# Designing a minibinder for a SWIM-type domain-containing protein

The target was a SWIM-type domain-containing protein from unclassified Bacteroidota.

Target sequence: MSNARPNLTEAAIRERTAGGSFERGERYFENDAVQHVTVHPDDDELEAQVQGSETLPYTVTVAYTDDGSVEEAECTCPYHAGSWCKHIVAALLAHLRDARQQETSRLASLLDGMDRDQLASLVKRLAARDPRVVEWLEEERGA

Starting minibinder: NDYEADISPDAIRAFFQQNRHLLPGLNARILDFLLKRFIRRLRKRLEKRGIEFTDEIYDKARRRFLAVAAEQ

Computed backbone of the complex, before any changes:
Amino acid sequence: MSNARPNLTEAAIRERTAGGSFERGERYFENDAVQHVTVHPDDDELEAQVQGSETLPYTVTVAYTDDGSVEEAECTCPYHAGSWCKHIVAALLAHLRDARQQETSRLASLLDGMDRDQLASLVKRLAARDPRVVEWLEEERGA
Amino acid sequence: NDYEADISPDAIRAFFQQNRHLLPGLNARILDFLLKRFIRRLRKRLEKRGIEFTDEIYDKARRRFLAVAAEQ
């Protein structure tokens, strides 16, 4: 079951940017400019500190709707063009990475202690629910 | 008037204390950022309690927020 957050994608972030801000945000993210990301699930909000050109980092706030799309994003930087700045982009990319890591860790926890026969049975049951599982397995084995 | 405590001067002062790292160099841009944060969190809290977030509540909250901001 997906939760409200998984609707956030890199494509959705790019749609909210202009003038090369997505690519600049990617560079900020790749260069570890995002210093701290805090998730406030009770407020459907994330906050991040992003190092820019100033001594003090900029603060980014991102609010999500109940369905997981971004409702609002704000940054303390001076950029004000009606679209998202590179710092908002960088914070969201850092969040996506963290969410993917959490999903991987949760999966590892769910699989912990299963032997080969249990794993095979699980994969067969998943494939019965969604025939795309077979296609995905073929792709992985060919990689 | 279940919302009055949420927009009391003391609640707003606590909000500024929680955000004190943004107060050095406070300007219109940072103040607008903080107002938006305060209003969004207020709206969410009231909605969770079934209180409709009206223009009247917004206007009152904004006025009190700005009055406390002038003390900063």

All structures and binding outcomes here are computational predictions, and none was measured in an assay.

## The acidic patch around target D43 to E45

The first variant changed the binder from R to D at position 40 and K to Q at position 44, and computed binding fell sharply below the baseline (the best design so far, initially the starting one). On the binder's third helix, R40 had formed a salt bridge with target E45 and hydrogen-bonded to the backbone of target D43, while K44 had paired with target D44. The variant could not be placed reliably, probably because it removed positive charges and brought an acid to an already acidic surface.

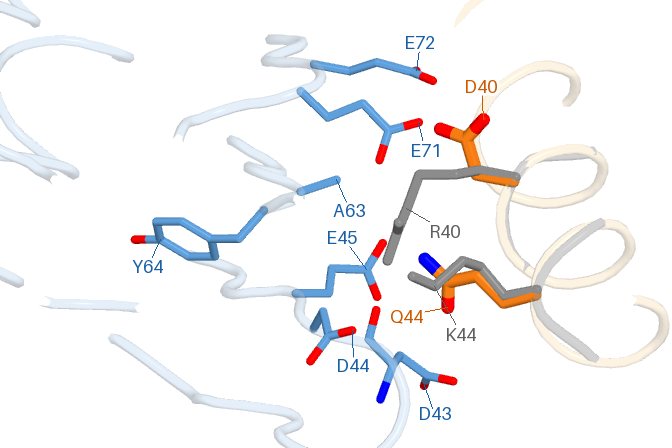
R to D at position 40 and K to Q at position 44, overlaid on the earlier pose near target D43, D44 and E45, with old side chains gray, new ones orange and target residues blue. These views use one predicted model apiece and draw its polar contacts as dashes; the text follows the consensus of the predictions, so the two can differ.

## The strand surface around target T61 and E74

Replacing I with L at position 30 and F with N at position 33 was predicted to be harmless, though not enough to displace the baseline. Binder F33 had lain across target T59, E74, C75 and T76, whereas the smaller N33 reached only E74. New contacts may have compensated: binder L30 touched target E74 as well as T76, and binder H21 and L22 engaged target E47 and T59, respectively.

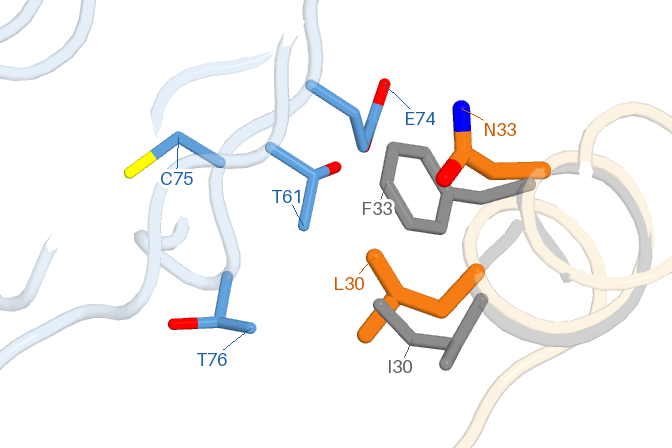
I to L at position 30 and F to N at position 33, with the old binder overlaid on the new pose near target E74, C75 and T76.

A variant with H to T at position 21, F to M at position 33 and R to H at position 37 was expected to be a weaker binder. Binder H21 had only grazed target T59, but R37 had made a salt bridge with target E47 and a hydrogen bond to target T61. No dependable pose emerged. The shorter, mostly uncharged histidine at 37 may have been unable to replace those interactions.

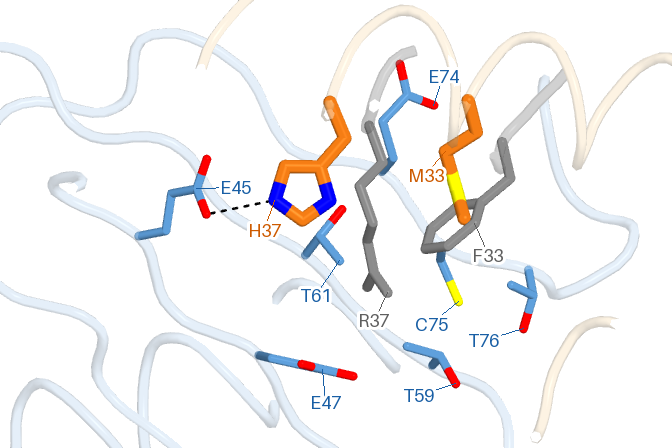
F to M at position 33 and R to H at position 37, near target E47, T61 and E74.

Changing R to S at position 37 and K to W at position 44 was expected to hurt badly. Both binder residues had formed salt bridges, with target E47 and D44 respectively, and without them the model found no convincing arrangement. Serine was presumably too short to reach across, and tryptophan offered bulk without charge.

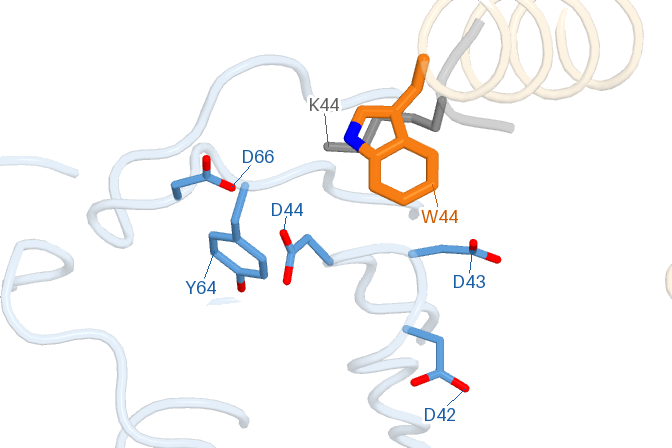
K to W at position 44, near target D42, D43 and D44.

With F to Y at position 33 and R to E at position 37, computed binding went down steeply. The binder's placement became uncertain. Tyrosine retained a ring, but glutamate reversed the charge that had paired with target E47, making repulsion a plausible cause.

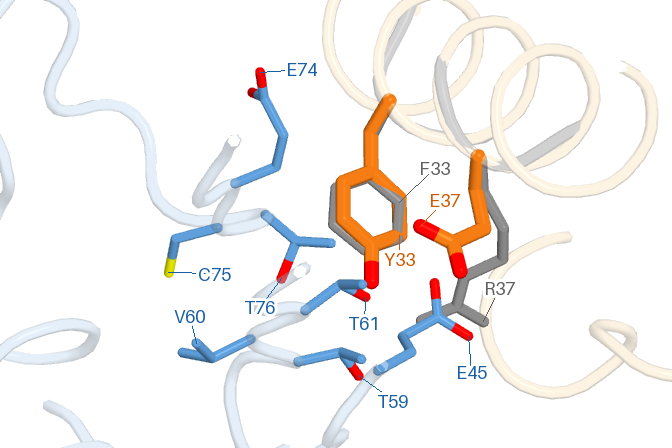
F to Y at position 33 and R to E at position 37, overlaid on the earlier pose near target E45, T61 and E74.

The combination of F to H at position 33, R to D at position 37 and K to F at position 44 was predicted to be very harmful. It gave no trustworthy pose. An acid again replaced the partner of target E47, and the lysine that had paired with target D44 was also gone, so the charge match probably suffered at both sites.

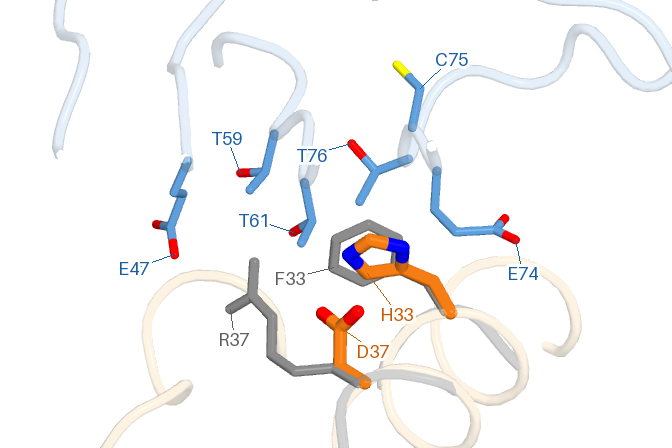
F to H at position 33 and R to D at position 37, overlaid on the earlier pose near target E47, T61 and E74.

Next came F to M at position 33 with R to F at position 37, and computed binding went up, making this the baseline. Binder M33 touched only target E74 and T76, but F37 spread over target E45, T61, A63 and E74. Binder H21 also gained a hydrogen bond to target E47. Position 37 therefore did not strictly need a charge: a ring resting on threonine, alanine and the carbon stems of glutamates seemed a workable alternative.

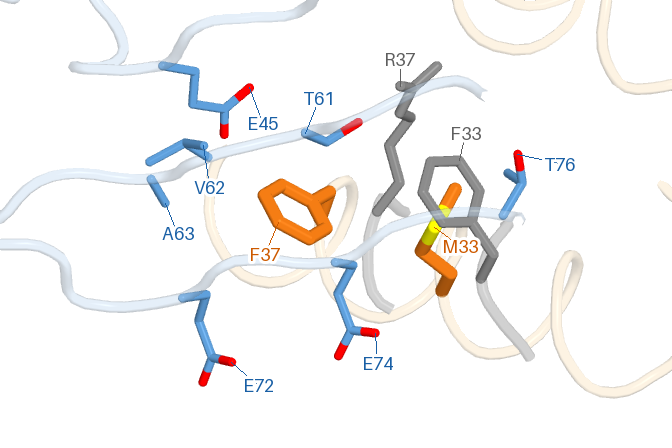
F to M at position 33 and R to F at position 37, near target T61, A63, E74 and T76.

## Binder position 33 and the far end of its helix

Pairing M to F at position 33 with R to E at position 43 was expected to give a much weaker binder. Binder R43 had formed a salt bridge with target E71, and a glutamate there would likely be repelled. The variant lacked a reliable pose, so the fit of the restored ring could not be judged.

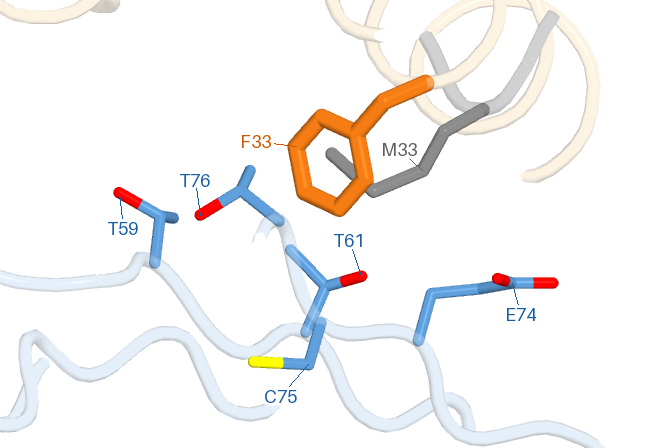
M to F at position 33, near target T59, E74 and T76.

M to F at position 33 together with R to Q at position 45 was predicted to be harmful. Binder F33 regained its broad footing on target T59, E74, C75 and T76. However, Q45 made no lasting contact where binder R45 had paired with target D43, and binder H21 lost its hydrogen bond to target E47. Those losses may have outweighed the extra packing.

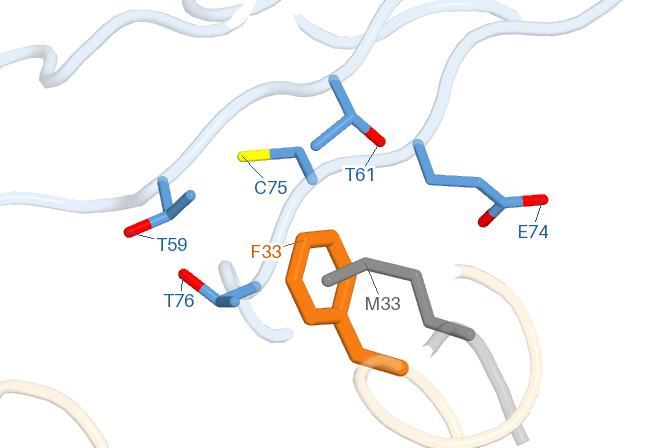
M to F at position 33, beside target E74, C75 and T76.

When M to F at position 33 was combined with K to H at position 44, computed binding rose, and both replacements entered the baseline. Binder F33 covered target T59, T61, E74, C75 and T76. Binder H44 gave up lysine's salt bridges with target D44 and D66, instead nestling against target D43 and D44 and hydrogen-bonding to D44 and the backbone of target D42. Since the same replacement at 33 had appeared in less favorable variants, the compact, polar histidine probably contributed, although it was not tested alone.

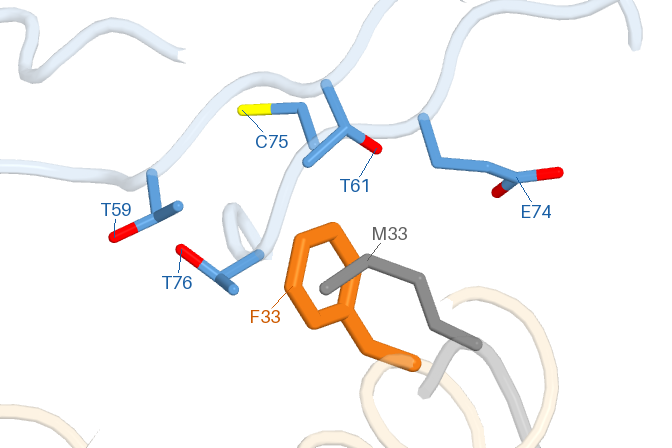
M to F at position 33, beside target T59, T61, E74, C75 and T76.

## The charged face of the binder's third helix

Replacing R with E at position 29, K with R at position 36 and R with L at position 40 was expected to hurt greatly. Binder R29 had hydrogen-bonded to the target backbone at T76 and C77, K36 had merely brushed target E74, and R40 had held target D43 and E45. Neither glutamate nor leucine can donate arginine's side-chain hydrogen bonds, which may explain why no credible pose remained.

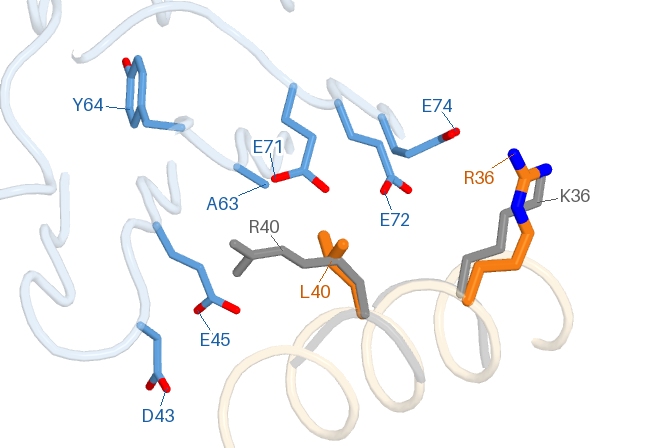
K to R at position 36 and R to L at position 40, overlaid on the earlier pose near target D43, E45 and E74.

The variant with F to R at position 37, R to I at position 41 and K to R at position 48 was expected to be a stronger binder and became the baseline. Binder F37 had by then rested only on target T61; R37 kept that contact and added salt bridges with target E45 and E47. Binder I41 surrendered the bridges to target D43 and E45, while R48 preserved a hydrogen bond to the backbone of target D42. One possible reading is that removing binder R41 freed target E45 for R37.

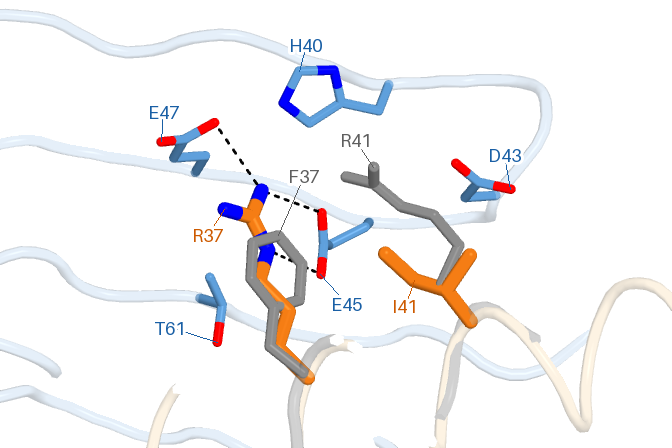
F to R at position 37 and R to I at position 41, near target D43, E45, E47 and T61.

I to M at position 39 and R to K at position 43 left computed binding about level, and the baseline stayed. Neither side chain at binder position 39 held a steady target contact, and K43 lost arginine's salt bridge with target E71. That bridge thus looked dispensable, suggesting that the earlier glutamate at 43 did more than remove it.

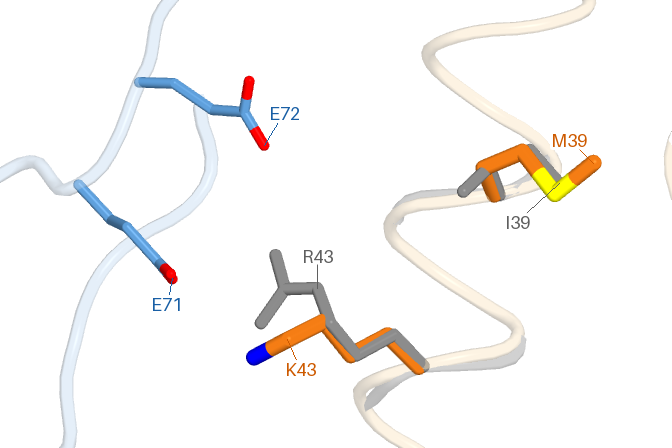
I to M at position 39 and R to K at position 43, near target E71 and E72.

## The target's D42 to D44 edge and its surroundings

Changing K to R at position 36, H to K at position 44 and I to L at position 51 lowered computed binding. Binder R36 gained a salt bridge with target E74, K44 paired with target D44 and E71, and loop position 51 stayed out of contact. Yet binder residues 44 and 40 lost their hydrogen bonds to the target backbone at D42 and D43, respectively, which the added bridges apparently did not offset.

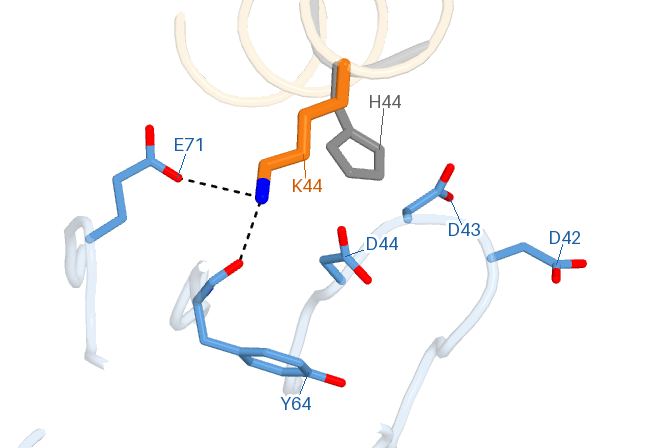
H to K at position 44, near target D42, D44, Y64 and E71.

K to R at position 36, I to R at position 41 and H to K at position 44 were together predicted to be harmful. Binder R36 paired with target E74, and R41 with target D43 and E45. Binder K44 reached target E71 and the backbone of Y64, abandoning histidine's hold on target D42 to D44. That loss may have mattered, but this variant and the previous one both also carried R36, so the cause remained unresolved.

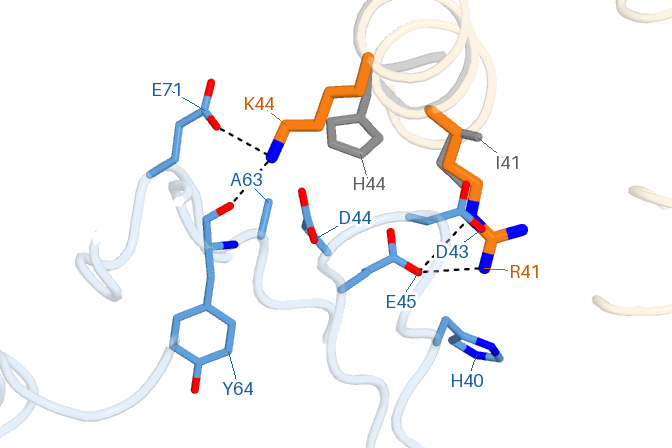
I to R at position 41 and H to K at position 44, near target D43, E45, Y64 and E71.

With L to A at position 22 and R to V at position 40, computed binding dropped heavily. Binder L22, on the second helix, had leaned on target T59 and T76, while R40 had bonded to target D43 and E45 and lain against target A63 and E72. The shorter side chains probably could not span either gap, and the pose was left uncertain.

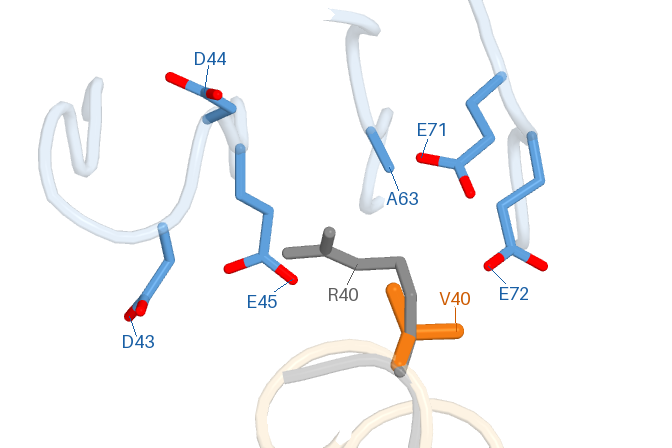
R to V at position 40, overlaid on the earlier pose near target D43, E45, A63 and E72.

## What the target wants from a binder

The best design overall differed from the start by R to I at position 41, K to H at position 44 and K to R at position 48. It had a confidently modelled interface and was expected to be a much stronger binder than the starting design.

Final minibinder: NDYEADISPDAIRAFFQQNRHLLPGLNARILDFLLKRFIRILRHRLERRGIEFTDEIYDKARRRFLAVAAEQ

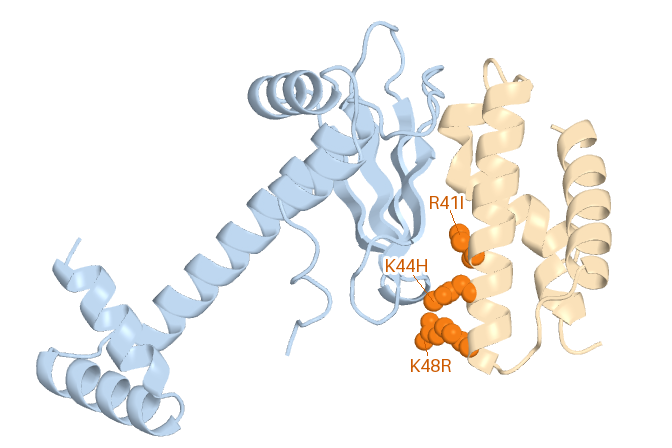
The final complex, with the target pale blue, the binder pale orange and side chains that differ from the start as orange spheres.

The predictions favored a basic helix laid across the target's acidic strands. Arginine suited binder position 40, reaching target E45 and the backbone of D43; every variant replacing it fared far worse, though each carried other replacements. Binder position 37 accepted arginine, pairing with target E45 and E47, or phenylalanine, resting on target T61. Binder R45 supplied a partner for target D43.

Nonpolar contact came from binder L22, I30 and F33 around target T59 and T76, although position 33 tolerated methionine or asparagine in some combinations. At the ends of the interface, the favored design bonded to the target backbone, through binder R29 at T76 and through binder H44 and R48 at D42.

The predictions argued against acids at binder positions 29, 37, 40 and 43, and against short side chains at 37 and 40. They also gave no reason to maximize salt bridges: the best design did without those from binder positions 41 and 44, and variants that restored them had lower computed binding.